# Editing a nanobody against a pectate lyase-like protein

The target is a parallel beta helix pectate lyase-like protein from Collimonas sp. PA-H2.

Target sequence: MTIHAGWRGVVMGGGGNVLRDSTIDVDGHTAVYMYGPGSIIENNTIIIHRNGDAKPFDAAIKLRDAHGAVVRNNRIIYKGGWLGKAPAAVNLLDSTDVLIEGNTVENFDKLVRINGDSKYAEKDNSLK

Starting nanobody, numbered sequentially: EVQLVESGGGLVQAGGSLRLSCVASGITSKIIVMAWYRQPPGNERDWVATIENKHAEYADSVKGRFTVSRDNAKNTLYLQMNSLEPEDTATYYCWDFIRNIWGQGTLVTVSS

Here is the predicted structure of the unmutated complex.
């Protein structure tokens, strides 16, 4: 599935959400916002076109209260230009037992930013 | 239909305090990521603060002086502004991050 959105792409709540095999292309700094446990984000292409400074709350993928979430095998691309700060690729808020693996992250300043009570494991990610 | 309405602005002396309110109508506020921005006269709109769950983040220029909070029962976002400086003079806007909706703004003028 391909999503072209202006400000922000996908918002899902309630837990157990699955976003897979999709292309998400946004003009803002956040393409995916999910809250609730057990969410899966896998095999997506996520494109951030925003040109300008990211704020501390921005991330391509934002997870909140997302215990046990899996972010796997995504290609996450920042195309916002060279003059401003990029957001983090993934931001966790109050999310534990999160697995972040096999993602390819392009032109972001960092892979993961955590806030609140958040803990994650990472494996086989690349930051270009 | 969703609307955001700011209030609480006014004229205040430097060193004073004000509390701004932003009331959301026509929405549930259970999972709203809300922010305050301000637009000084003749300048662009600048980020002030954001609240998400109980986690708040602030622009460096207001840290320690401003506090953002919300009351979900009243669908209201607050900005407590202490130790105000003339440089805080601006129209203050609340913003719903999820819906990309702005309020109309409330003017704060801080005099010397």
């Amino acid at each position: 599935m391909t999503i072209h959105a202006g400000w922000r792409g996908v918002v899902m709540g309630g837990g157990g959400n699955v976003l897979r095999d999709s292309t998400i292309d946004v003009d803002g700094h956040t393409a995916v916002y999910m809250y609730g446990p057990g969410s899966i984000i896998e095999n997506n292409t996520i494109i951030i076109h925003r040109n300008g400074d990211a704020k501390p709350f921005d991330a391509a993928i934002k997870l909140r209260d997302a215990h046990g979430a899996v972010v796997r095998n995504n290609r996450i691309i920042y195309k916002g230009g060279w003059l401003g700060k990029a957001p983090a690729a993934v931001n966790l808020l109050d999310s534990t037992d999160v697995l972040i693996e096999g993602n390819t992250v392009e032109n972001f300043d960092k892979l993961v930013r955590i806030n609140g009570d958040s803990k994650y494991a990472e494996k086989d990610n690349s930051l270009k | 239909e969703v609307q955001l309405v700011e209030s609480g602005g006014g004229l205040v002396q430097a060193g004073g305090s004000l509390r701004l309110s932003c009331v959301a109508s026509g929405i549930t506020s259970k999972i709203i990521v809300m922010a305050w921005y301000r637009q000084p006269p003749g300048n662009e709109r600048d980020w002030v603060a954001t609240i998400e769950n109980k986690h708040a983040e602030y622009a460096d220029s207001v840290k320690g002086r401003f506090t953002v909070s919300r009351d979900n029962a009243k669908n209201t976002l607050y900005l407590q502004m202490n130790s105000l400086e003339p440089e805080d003079t601006a129209t203050y806007y609340c913003w719903d991050f999820i819906r990309n909706i702005w309020g109309q703004g409330t003017l704060v003028t801080v005099s010397s």

All structures and changes in binding here are computed, not measured.

## F97W/I98L

Problem: How does F97W/I98L, in CDR3, alter recognition of the target?

Solution: Predicted recognition improves, and this variant becomes the working design. Trp97 keeps most of phenylalanine's packing, trades target Phe57 for Val11 and adds a backbone hydrogen bond to target Trp7. Leu98 leaves target Val11 and Tyr33 to pack against Arg8, also forming a backbone hydrogen bond there. These bonds may outweigh those lost by binder Asn53, though neither edit can be credited alone.

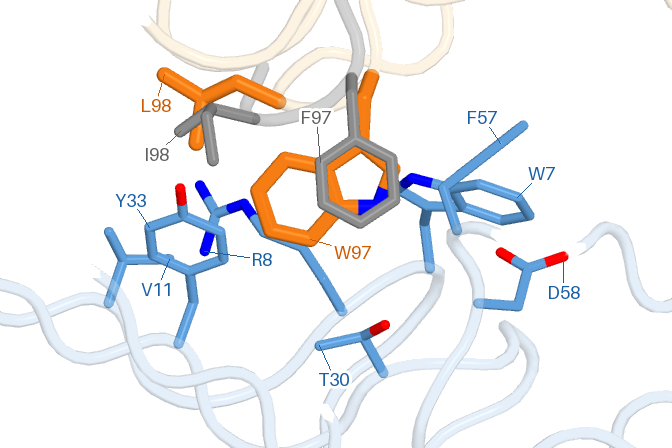
F97W/I98L near target Trp7, Arg8 and Tyr33, with old side chains gray, new ones orange and target residues blue. Only one of the repeated predictions is pictured each time, with dashes for its possible hydrogen bonds; the text counts only contacts that most of the models share.

## L98G

Problem: With L98G, is binding tightened or loosened?

Solution: Greatly loosened, by prediction, with no reliable pose. Glycine removes the side chain resting on target Arg8, and its flexibility may unsettle the backbone hydrogen bond.

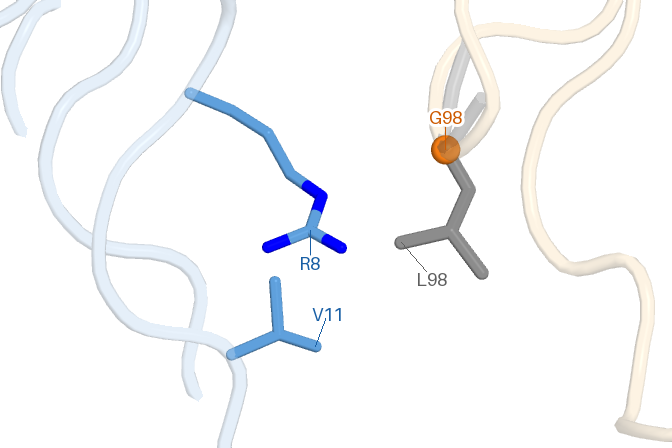
L98G overlaid on the earlier pose, near target Arg8 and Val11.

## E52K/N100S

Problem: Would E52K/N100S be worth keeping?

Solution: No, predicted binding declines sharply and placement becomes uncertain. In CDR2, Glu52 forms a salt bridge with target Lys62 and a hydrogen bond with Tyr33, so lysine probably introduces repulsion. Replacing CDR3's Asn100, which lies against target Trp7, may contribute.

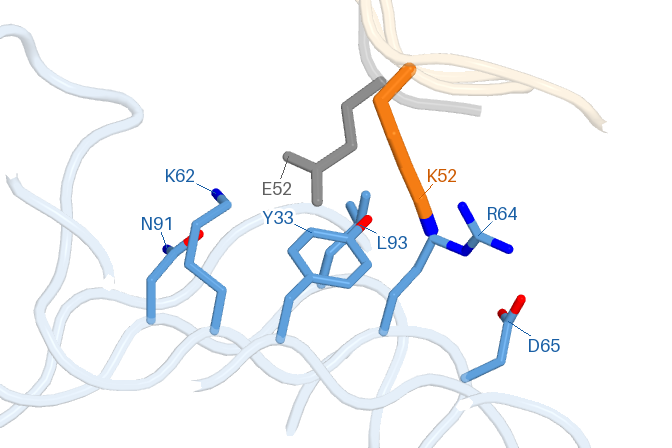
E52K overlaid on the earlier pose, near target Tyr33 and Lys62.

## I32N/N100D

Problem: How does I32N/N100D affect recognition?

Solution: Modelled recognition worsens. In CDR1, Ile32 packs against target Tyr33, whereas polar asparagine finds no lasting contact. Asp100 still meets target Trp7, but binder Trp97 loses that residue and Val11. Reduced nonpolar packing is a plausible cause.

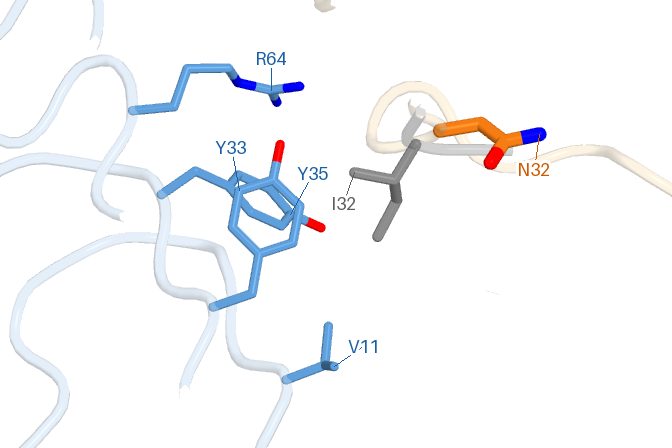
I32N near target Tyr33 and Tyr35.

## V33I

Problem: Does V33I, in CDR1, tighten or loosen binding?

Solution: It tightens predicted binding and joins the working design. Valine only grazes target Tyr33, and isoleucine only grazes Tyr33 and Lys62, so the benefit may be indirect. Binder Trp97 gives up packing on target Trp7 and Val11, regains Phe57 and takes over from Leu98 the backbone hydrogen bond to Arg8.

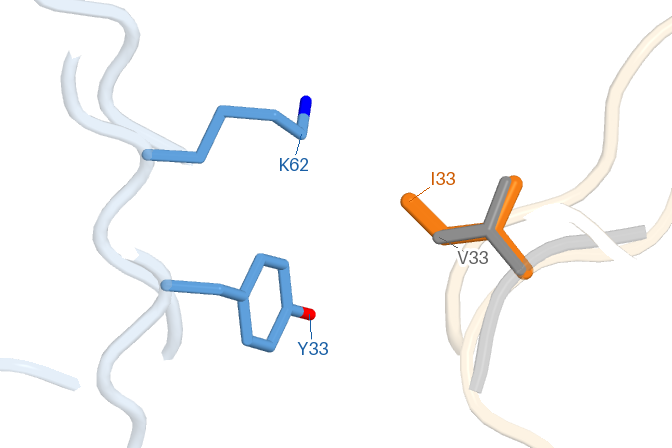
V33I near target Tyr33 and Lys62.

## M34Q/E52D

Problem: If adopted, would M34Q/E52D help binding?

Solution: No, predicted binding falls steeply, leaving no dependable pose. Aspartate keeps Glu52's charge but may be too short to reach target Lys62 and Tyr33. CDR1's Met34 has no stable target contact, though replacing it could disturb the nanobody's fold.

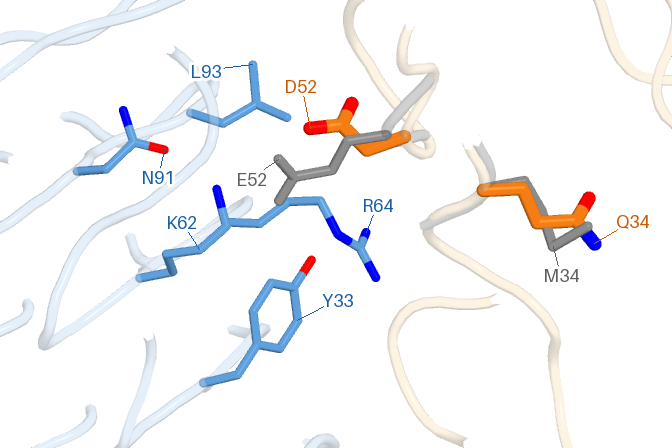
M34Q/E52D overlaid on the earlier pose, near target Tyr33 and Lys62.

## K30M/T50V/E57W/W95I

Problem: What does K30M/T50V/E57W/W95I, spanning all three CDRs, do to recognition?

Solution: Computed recognition worsens greatly. Met30 packs on target Tyr35, which lysine only brushes, and Val50 retains threonine's contact with target Phe57. However, Trp57 exchanges a salt bridge to target Arg113 for packing on Pro56 and Phe57, while Ile95 loses tryptophan's hold on target Trp7 and Phe57. Either loss could be responsible.

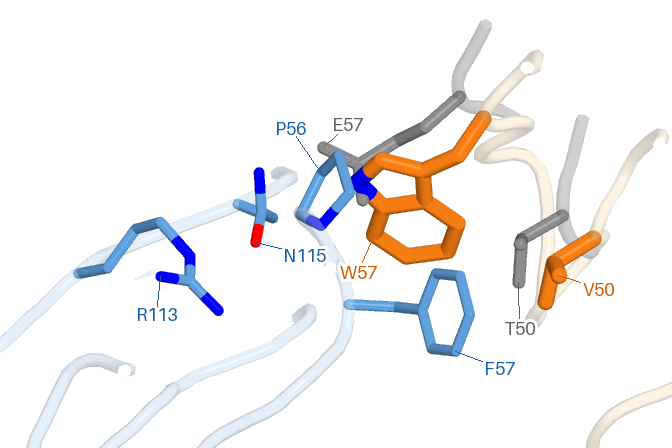
T50V/E57W near target Pro56, Phe57 and Arg113.

## N53D

Problem: With N53D, in CDR2, is binding tighter or looser?

Solution: Seemingly neither, by prediction, so the working design keeps asparagine. Both residues pack on target Arg64. Any attraction between aspartate and that arginine may be offset by the nearby negative charges of target Asp65 and Asp94.

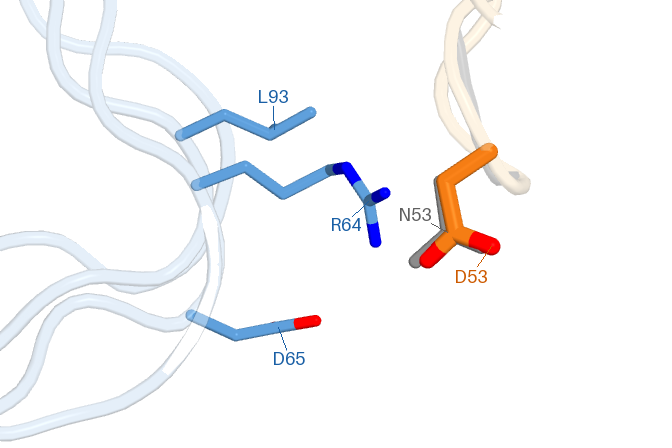
N53D near target Arg64 and Asp65.

## W95L

Problem: Is W95L, in CDR3, worth adopting?

Solution: No, predicted binding drops heavily. Tryptophan spans target Trp7 and Phe57, while leucine holds neither, and new packing elsewhere does not compensate. Being hydrophobic appears insufficient here without the large ring's reach.

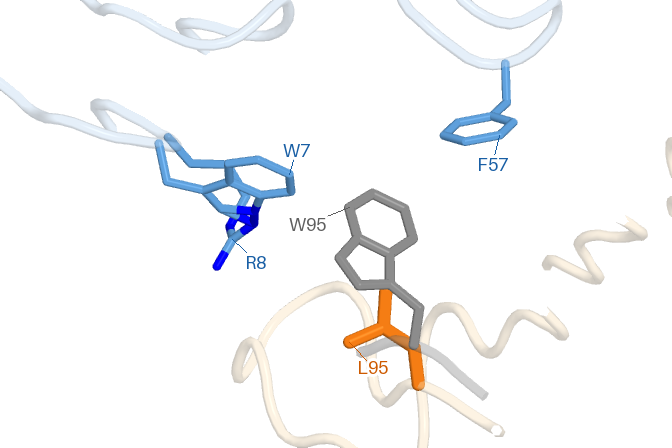
W95L near target Trp7 and Phe57.

## L98K/N100Q

Problem: How does L98K/N100Q change recognition?

Solution: Predicted recognition is far poorer, and the nanobody docks differently. Leu98 and Asn100 sit by target Trp7, whereas Lys98 makes backbone hydrogen bonds to target Tyr33 and Arg64, and Gln100 bonds to target Lys62. These contacts belong to another pose and seem a poor substitute for the original fit.

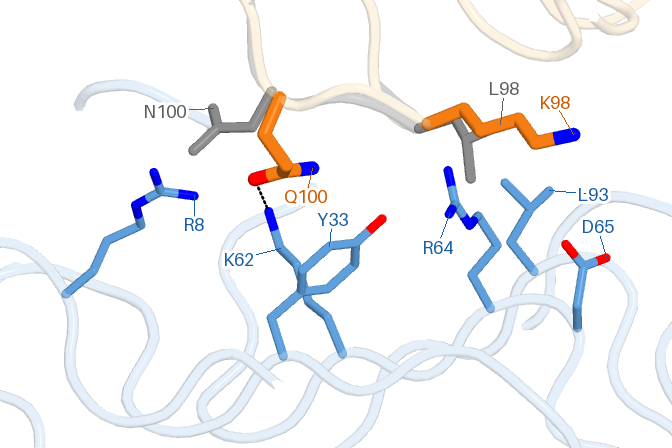
L98K/N100Q near target Tyr33, Lys62 and Arg64, with the earlier binder overlaid on the new pose.

## I33S

Problem: Is binding tightened or loosened by I33S?

Solution: Much loosened, in the model. Serine loses only isoleucine's slight contacts, but binder Glu52 also loses its hydrogen bond and packing with target Tyr33, and framework Trp47 leaves target Phe57. A polar side chain here may disturb its neighbours.

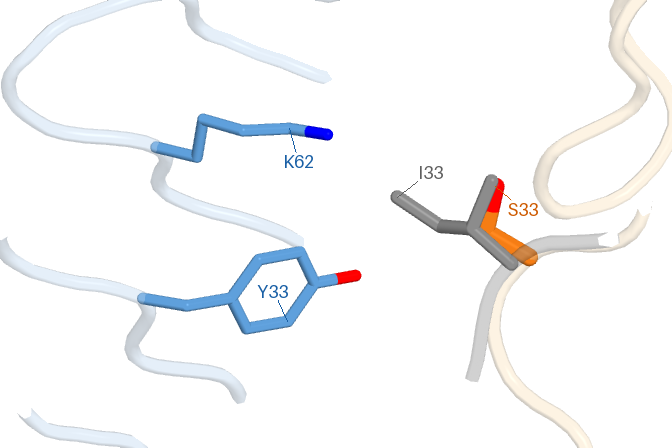
I33S near target Tyr33 and Lys62.

## E52L

Problem: Would E52L be worth retaining?

Solution: No, expected binding declines greatly, with no trustworthy pose. Leucine could pack on target Tyr33 and Leu93, but cannot replace glutamate's hydrogen bond or its salt bridge to Lys62. This single edit suggests that those polar interactions anchor the interface.

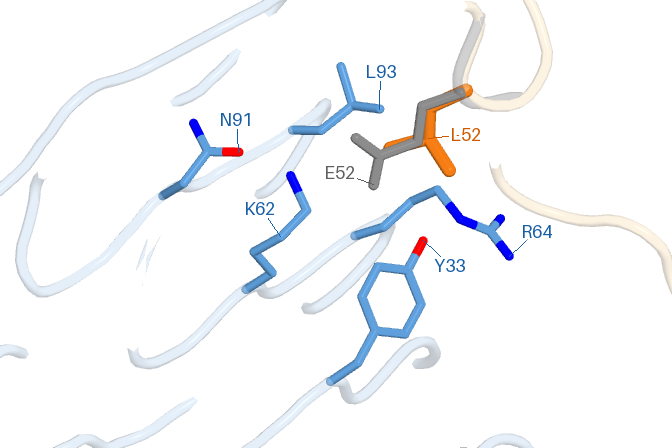
E52L overlaid on the earlier pose, near target Tyr33, Lys62 and Leu93.

## T50I/E52L/N53P/E57T

Problem: How does T50I/E52L/N53P/E57T, all in CDR2, alter recognition?

Solution: Predicted recognition deteriorates severely, and no pose is convincing. The salt bridges to target Lys62 and Arg113 both lose their glutamates, and proline may strain the loop beside target Arg64. E52L is damaging enough alone, so the other edits cannot be judged.

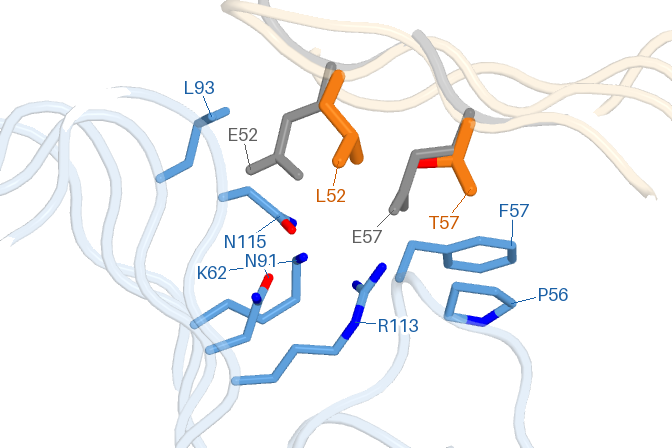
E52L/E57T overlaid on the earlier pose, near target Lys62 and Arg113.

## I32L/E57I/W95S/L98Q

Problem: With I32L/E57I/W95S/L98Q, is binding tightened or loosened?

Solution: Substantially loosened, by prediction. Leu32 adds packing on target Tyr35, and Gln98, like leucine, only skims the target. Ile57 swaps the salt bridge with target Arg113 for packing on Pro56 and Phe57, and Ser95 loses target Trp7 and Phe57. Given W95L's result, removing the tryptophan could suffice.

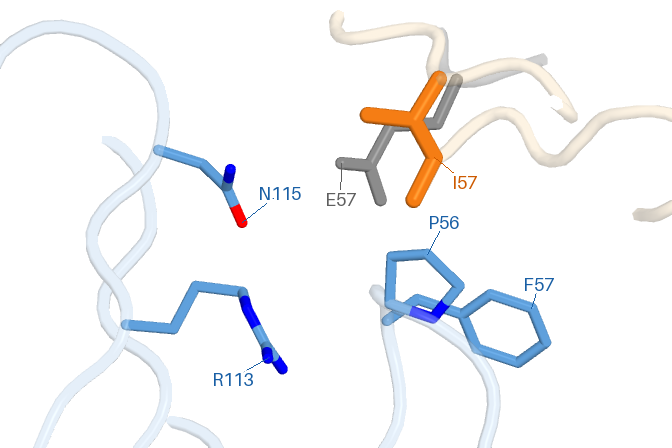
E57I near target Pro56, Phe57 and Arg113.

## I32L/I33A/T50F/R99Q

Problem: If I32L/I33A/T50F/R99Q were adopted, would it be worth keeping?

Solution: Yes, predicted binding improves, and this variant becomes the working design. Leu32 packs on target Tyr35 as well as Tyr33, and Phe50 replaces threonine with an aromatic ring against target Phe57. Ala33 has no lasting contact, so bulk there seems dispensable. In CDR3, Gln99 brushes target Trp7 where arginine had no steady partner, and Leu98 gains a backbone hydrogen bond to Trp7. Better packing on the target's rings may explain the gain, but no edit is isolated.

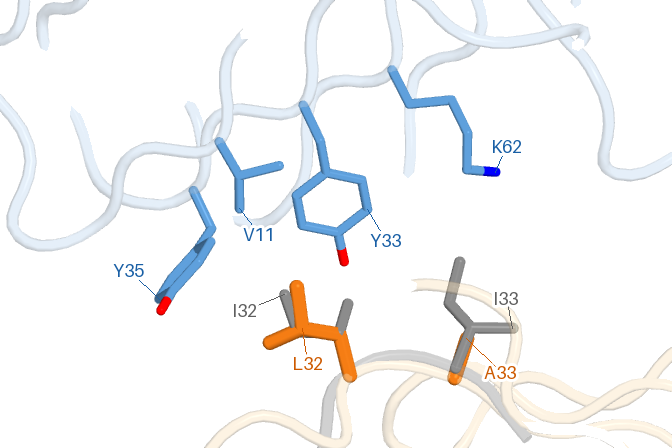
I32L/I33A near target Tyr33, Tyr35 and Lys62.

## W97R/L98Q

Problem: How does W97R/L98Q affect the way the binder recognises the target?

Solution: Modelled recognition worsens drastically, with no credible pose. Trp97 packs against target Arg8, Thr30, Tyr33, Phe57 and Lys62; arginine lacks its broad ring and may be repelled by the two basic residues. Replacing Leu98 may also weaken packing on target Arg8.

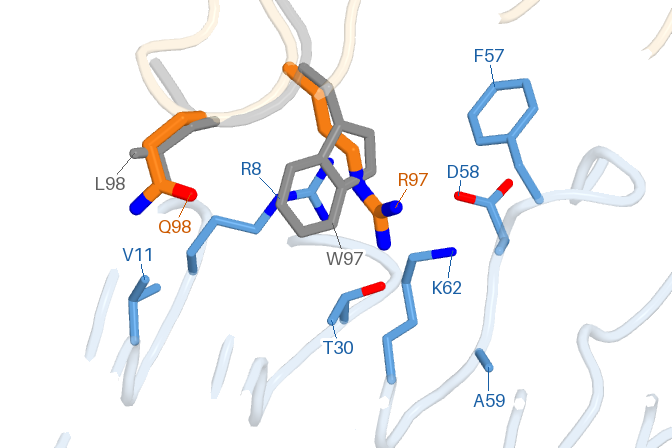
W97R/L98Q overlaid on the earlier pose, near target Arg8, Phe57 and Lys62.

## What this target wants

The best design carries I32L/V33A/T50F/F97W/I98L/R99Q relative to the start. It is predicted to bind far better, with a confidently modelled interface.

Final sequence: EVQLVESGGGLVQAGGSLRLSCVASGITSKILAMAWYRQPPGNERDWVAFIENKHAEYADSVKGRFTVSRDNAKNTLYLQMNSLEPEDTATYYCWDWLQNIWGQGTLVTVSS

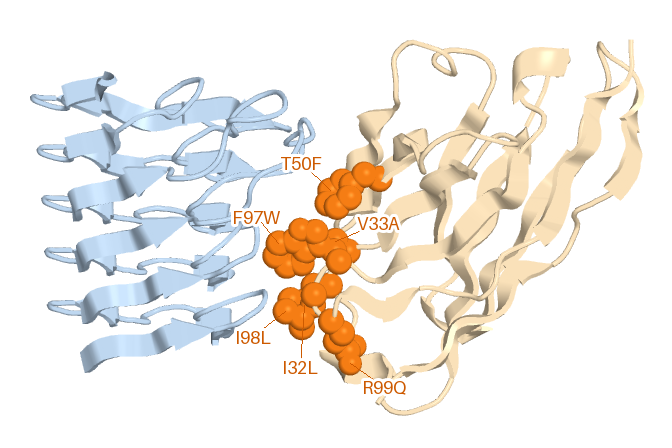
The final complex, with the target pale blue, the binder pale orange and changed side chains as orange spheres.

The predictions favor large nonpolar side chains against the target's aromatic residues. Binder Trp95 spans target Trp7 and Phe57, binder Trp47 and Phe50 also meet Phe57, and binder Leu32 covers target Tyr33 and Tyr35. Binder Trp97 and Leu98 add packing and backbone hydrogen bonds along the target's Trp7–Arg8 loop.

They also favor binder Glu52 paired with target Lys62 and Tyr33 and, less certainly, binder Glu57 paired with target Arg113. Single edits argue against leucine at binder positions 52 or 95, glycine at 98 and serine at 33, while aspartate at 53 offers no clear gain. Support for Leu32, Phe50 and Trp97 comes only from combined edits.